Scientist: The target is glycerophosphodiester phosphodiesterase from Streptomyces tendae.

Target sequence: FTWNELRQLDAGTWFHDDYAGEPIITLDDVIRRIQHTRTGLLAEISPCSQYGTTIATDLADSLRGKPRYVRTALARNQLAVQSFETDDARTFHTAQPDIPIGILDADRPTDTELTELSQWADQINPQHTVTDQTLVDRVHQLGMDINVWTVDEPGAIRTMAGLGVDGIITDYPQTLTQR

Starting minibinder: MRDDFEAWVRLEVPGPDEAQLPDGFAIMRGSRRRFRYVRPVSLERASREEQLRLLDAVVAEFERLLEEAR

Structure prediction before any mutation:
Amino acid sequence: FTWNELRQLDAGTWFHDDYAGEPIITLDDVIRRIQHTRTGLLAEISPCSQYGTTIATDLADSLRGKPRYVRTALARNQLAVQSFETDDARTFHTAQPDIPIGILDADRPTDTELTELSQWADQINPQHTVTDQTLVDRVHQLGMDINVWTVDEPGAIRTMAGLGVDGIITDYPQTLTQR
Amino acid sequence: MRDDFEAWVRLEVPGPDEAQLPDGFAIMRGSRRRFRYVRPVSLERASREEQLRLLDAVVAEFERLLEEAR
């Protein structure tokens, strides 16, 4: 499905009468709201066996249609793409090699996986529960960033920050501004 | 100014038959820390206009948090 087809699929299938026939918000809607702010965009390509690599190319094409936004966002480190599916991430990376690409992993990546990914990926984004100092140091040695998810408890946030991760993905960002 | 953080919205690019809500996240930035945050409220019961108002509210909250971090 293309972005245009995705908008058309929304016509009249919403579960509430007040919302019947209204499209979902789109990538364009999000970009229009954030592009002049300090808020970045992390686009995640959802795993979908039927549409995976098609979604990756459609996202790449949509971003290619917004070159001023992309140039500005990349210069300000306000744009990245991630996926659990390495094939989808690689498809996007091939189409848009200048946009940082991250690999989500629910499990601890092996050293062989890290070494292979480091040849083209920019980030390794594992669960915080599998992340220790050895993993952080190895990811950095290989030239990638490491961002951990989903870290909601203040003690776990402090622990992950102490390991030197590059980012913490959390439902409670106000906790990150506390001292 | 040594410890900047960044606020980010996460947009999950769904397939046509997937009902998934964006999650909030933050990436801390300092020497190697950044803040990325997306905490959109549930969109499953909202009109398009309400979805956009909720996105605007999230962005406004991020601007407030970014100002507090300075």

All structures and effects on binding here are computed predictions, not measurements.

One variant has methionine in place of Arg45, which grazes target Phe15 and Tyr19, and alanine in place of Asp56, which salt-bridges target Arg33. Does it improve binding?

Colleague: No, it's predicted to be roughly neutral, so the starting design remains the incumbent. Met45 makes no steady contact. Ala56 trades the salt bridge for packing and a backbone hydrogen bond with the same arginine, perhaps compensating.

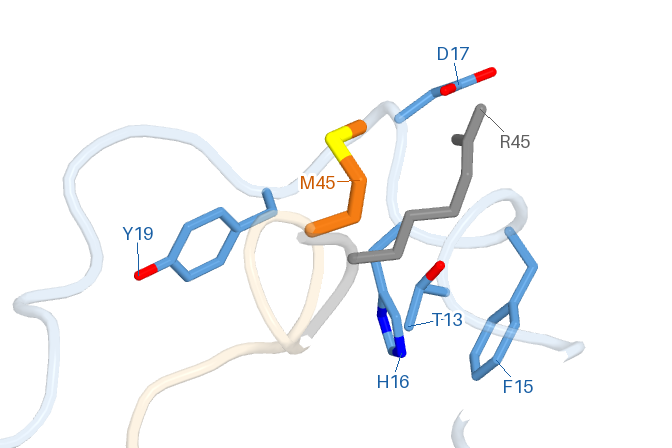
Methionine (orange) in place of Arg45 (gray), with target Phe15 and Tyr19 (blue). Throughout, dashed lines are the polar contacts of just the one model drawn; the discussion ignores those that don't recur across predictions.

Scientist: Tyr37, in a binder loop, rests on target Pro173. Does proline in its place give the target a stronger partner?

Colleague: Yes, a far stronger one is predicted, and it becomes the incumbent. Pro37 has no steady contact, but the pose shifts and binder Asp17 gains hydrogen bonds to target Leu27 and Ser62. Proline restricts the backbone, so it may help by reshaping the loop.

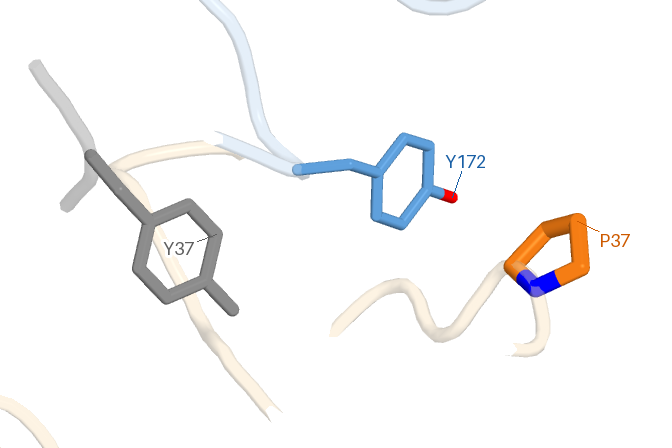
Proline in place of Tyr37 near target Tyr172, with the old binder laid onto the new pose.

Scientist: Is tryptophan in place of Phe35, a loop residue now without steady contact, expected to increase affinity?

Colleague: No change is expected, and the incumbent stays. Trp35 reaches target Arg158 and Gln174, but those contacts apparently add little.

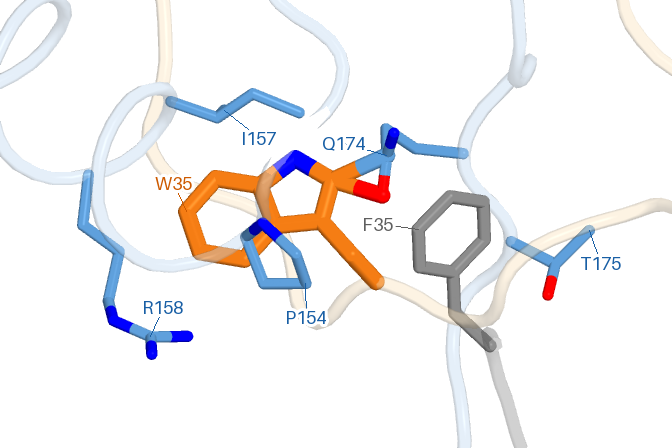
Tryptophan in place of Phe35 near target Arg158 and Gln174, with the old binder laid onto the new pose.

Scientist: Take glycine in place of Asp17, which bonds to target Leu27 and Ser62, plus isoleucine in place of Arg34, now without steady contact. Does binding improve?

Colleague: Yes, in the prediction, and both changes carry forward. Gly17 keeps the backbone bond to Leu27 and adds one to target Asp58, while Ile34 packs against target Ile157. Removing a negative charge near Asp58 or adding hydrophobic contact could each be responsible.

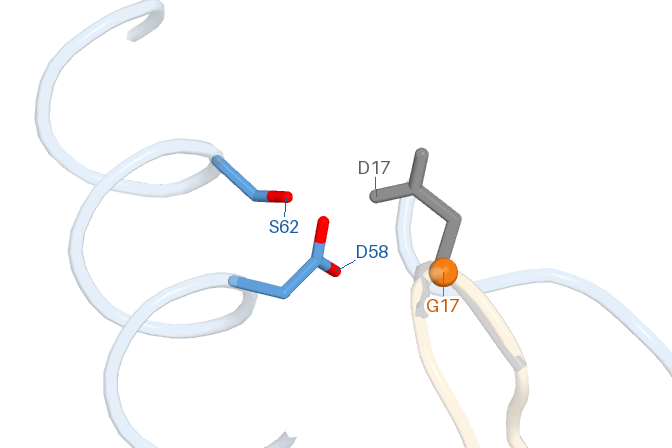
Glycine in place of Asp17, with target Asp58 and Ser62.

Scientist: Strand residue Leu11 touches target Val30 and Leu41, and helix residue Leu52 touches target Ile25, Asp29 and Arg33. Do valine in place of Leu11 and arginine in place of Leu52 make a stronger partner?

Colleague: No, a far weaker one is predicted, with no reliable placement on the target. Valine may be too short, or arginine may be repelled by Arg33.

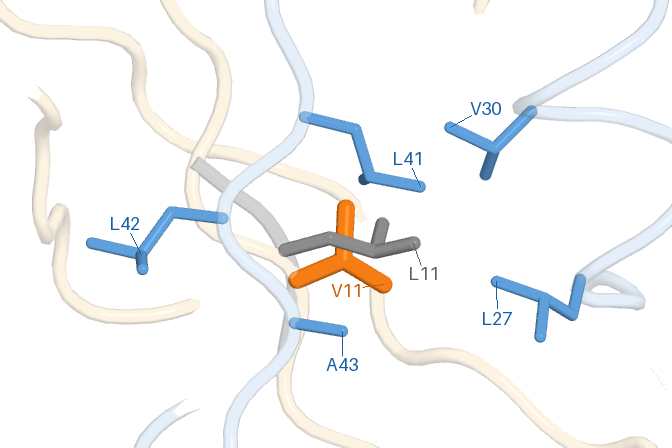
Valine in place of Leu11, with target Leu27, Val30 and Leu41.

Scientist: Should leucine in place of Val38, a loop residue with no lasting target contact, increase affinity?

Colleague: No change is expected, so Val38 stays. The longer side chain finds no steady partner either.

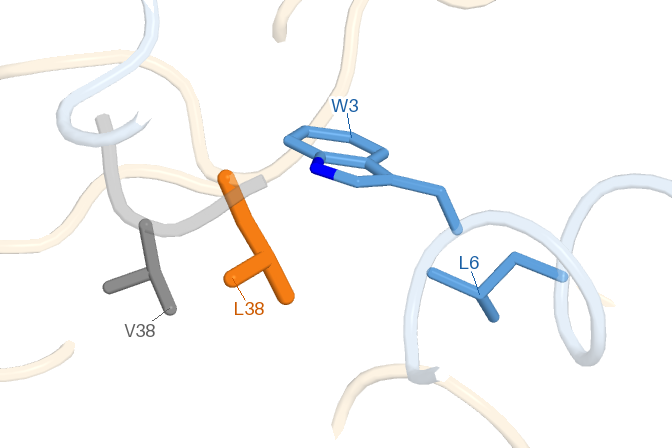
Leucine in place of Val38, with target Trp3 and Leu6.

Scientist: The binder's strand residue Trp8 lies across target Gly40 to Leu42 and Asn77 to Ala80. Does phenylalanine in its place improve binding?

Colleague: No, predicted binding is far worse. Phe8 loses Asn77, Leu79 and Ala80, suggesting that its smaller ring cannot span both target segments as tryptophan does.

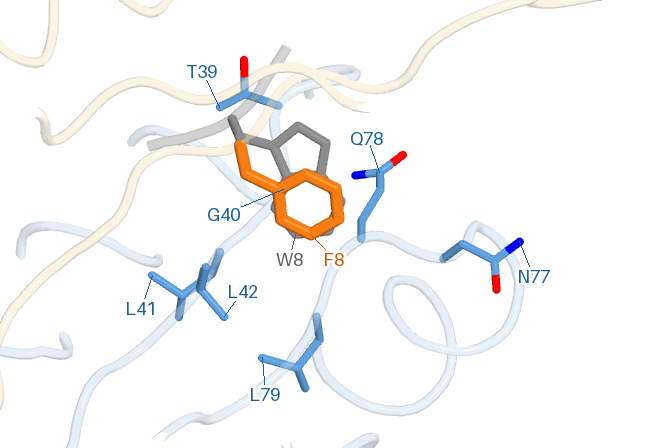
Phenylalanine in place of Trp8, with target Thr39 to Leu42 and Asn77 to Leu79.

Scientist: Would asparagine in place of that same Trp8, with leucine in place of Ile34, which touches target Ile157, make a stronger partner?

Colleague: No, the modelled partner is far weaker. Asn8 retains only target Gly40 and Leu41, and Leu34 loses its contact. That fits a need for a broad ring at position 8, though either change could contribute.

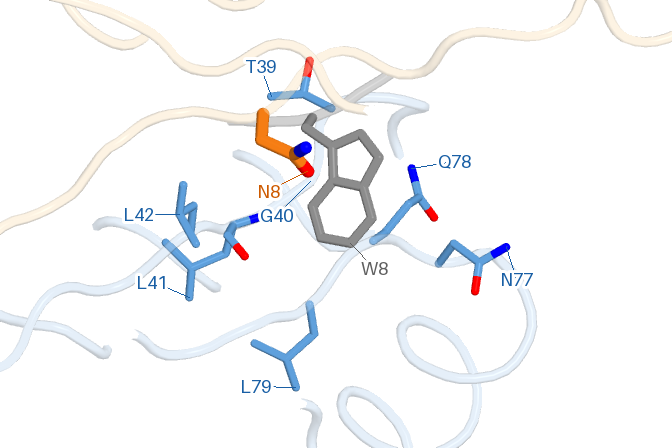
Asparagine in place of Trp8, with target Thr39 to Leu42 and Asn77 to Leu79.

Scientist: Binder Glu12 sits near the like-charged target Glu44, while the binder's own Glu44 has no steady contact. Should aspartate in place of Glu12 and arginine in place of Glu44 increase affinity?

Colleague: No change is expected, and neither is kept. Asp12 presumably preserves the repulsion, and Arg44 only brushes target Trp14 and Phe15.

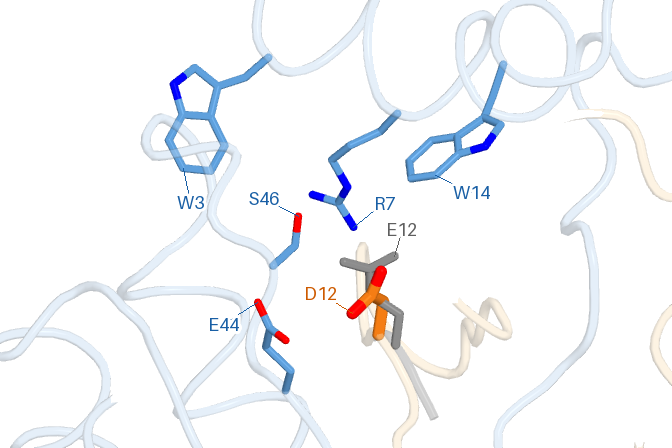
Aspartate in place of Glu12, with target Glu44 and Ser46.

Scientist: Does tyrosine in place of that unengaged binder Glu44 improve binding?

Colleague: No, it's computed to be roughly neutral and isn't kept. Tyr44 meets target Gly12, but this loop position seems to matter little.

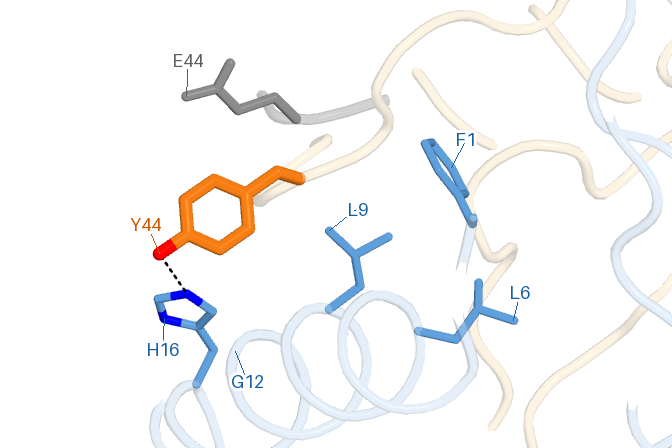
Tyrosine in place of Glu44, with target Leu9, Gly12 and His16.

Scientist: Consider tyrosine in place of Leu11, which touches target Val30 and Leu41, and tryptophan in place of Pro40, which rests on target Tyr172 and Pro173. Is that a stronger partner?

Colleague: No, it's predicted to be far weaker. Tyr11 gains hydrogen bonds to the backbone of target Ile25 and Leu27, but Trp40 loses the proline's contacts and the pose shifts. Either bulky ring might disturb the fit.

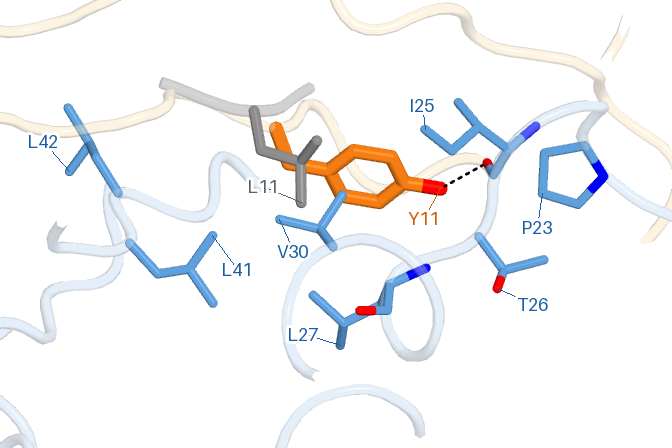
Tyrosine in place of Leu11, with target Ile25, Leu27 and Val30.

Scientist: Val59, on the binder's helix, packs against target Thr37. Is tyrosine in its place expected to increase affinity?

Colleague: No, a large decrease is expected, and no dependable pose emerges. There is probably too little room for the ring.

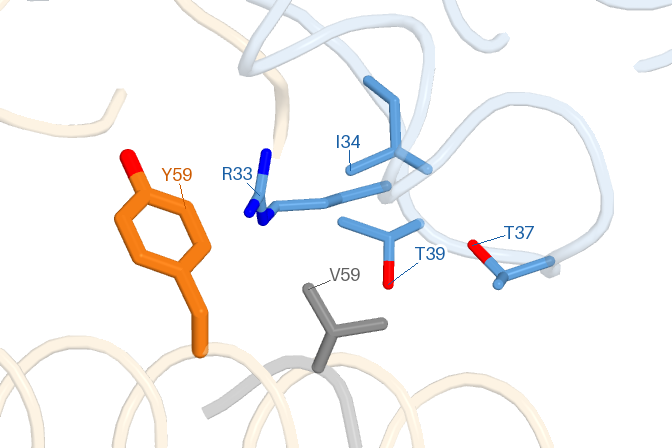
Tyrosine in place of Val59 near target Ile34 and Thr37, with the variant laid onto the earlier pose.

Scientist: What about arginine in place of Leu11, beside target Val30 and Leu41, with leucine in place of Glu12, beside target Glu44? Does binding improve?

Colleague: No, predicted binding is far worse, and the placement is uncertain. A charge in that hydrophobic patch is a plausible cause, although Leu12 may share the blame.

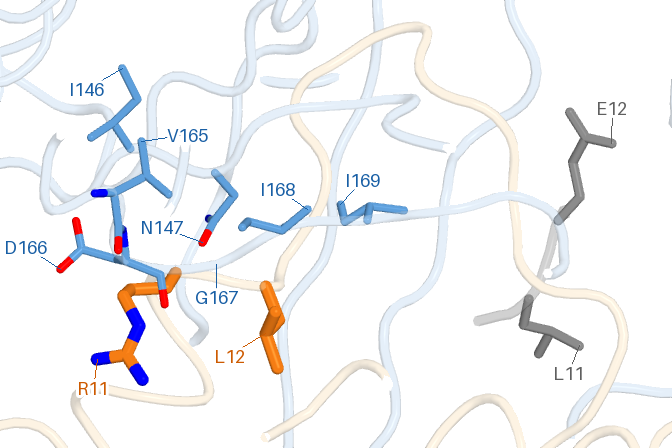
Arginine in place of Leu11 and leucine in place of Glu12, laid onto the earlier pose, with target Ile146, Asn147 and Val165 to Ile169.

Scientist: Gly17 bonds through its backbone to target Leu27 and Asp58, and Leu43 has no steady contact. Do asparagine in place of Gly17 and phenylalanine in place of Leu43 make a stronger partner?

Colleague: No, a far weaker one is predicted. Asn17 bonds to target Leu27 and Asp28 but loses Asp58, while Phe43 skims target Phe15. Position 17 may favor glycine's flexibility, but the contacts don't settle the cause.

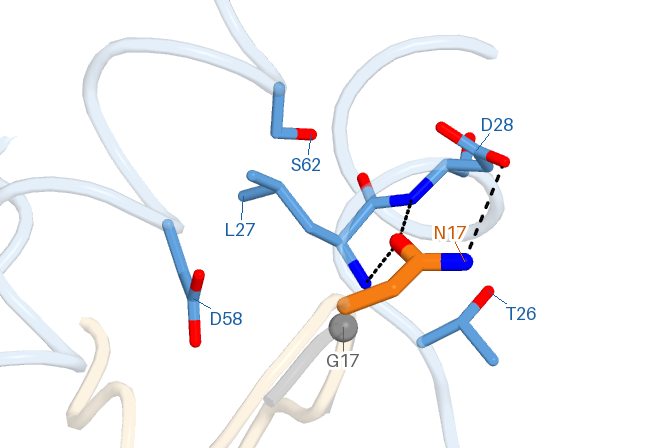
Asparagine in place of Gly17, with target Leu27, Asp28 and Asp58.

Scientist: On the binder's strands, Pro14 grazes target Ile24, Ser46, Tyr51 and Ile55, and Ile27 touches target Ile169. Should leucine in place of Pro14 and tyrosine in place of Ile27 increase affinity?

Colleague: Yes, an increase is expected, and both are kept. Leu14 packs against target Pro23, and Tyr27 covers target Leu42 as well as Ile169. Gly17 loses its bond to target Leu27, but the added hydrophobic packing from either change may outweigh that.

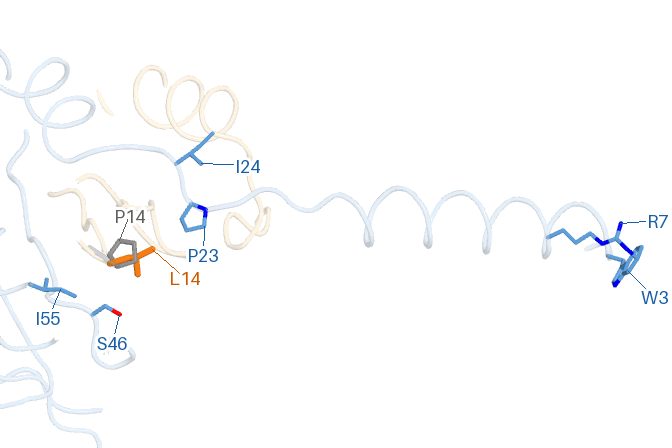
Leucine in place of Pro14, with target Pro23, Ile24, Ser46 and Ile55.

Scientist: Which design is best overall?

Colleague: That one, predicted to bind far better than the start, with a confidently modelled interface. It carries Leu14, Gly17, Tyr27, Ile34 and Pro37.

Its sequence: MRDDFEAWVRLEVLGPGEAQLPDGFAYMRGSRRIFRPVRPVSLERASREEQLRLLDAVVAEFERLLEEAR

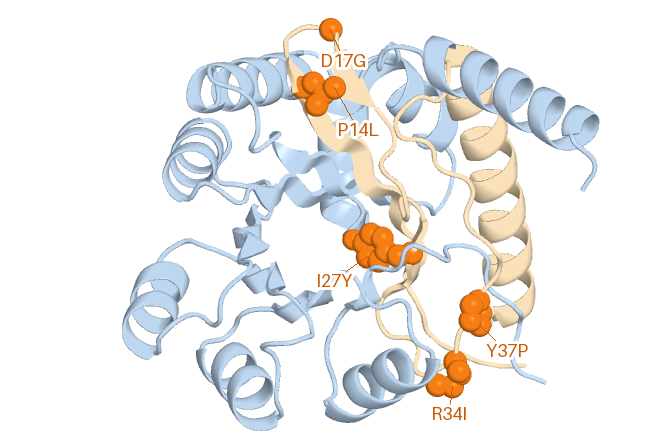
The final complex, with the target pale blue, the binder pale orange and changed side chains as orange spheres.

Scientist: What does this target want from a binder?

Colleague: The predictions favor a binder strand, residues 7 to 13, pairing backbone to backbone with target Gly40 to Ser46. It needs tryptophan's broad ring at 8 and probably a medium hydrophobic side chain at 11, while Arg10 salt-bridges target Glu44. The binder's helix lays Leu52, Leu55 and a compact Val59 along target Ile25 to Thr37.

Proline at binder position 37 is favored on its own evidence, whereas glycine at 17 and hydrophobic side chains at 14, 27 and 34 have support only in pairs. The predictions argue against shrinking Trp8 or enlarging Val59 and, less conclusively, against replacing Leu11. Larger side chains at loop positions 35, 38 and 44 bring no predicted gain.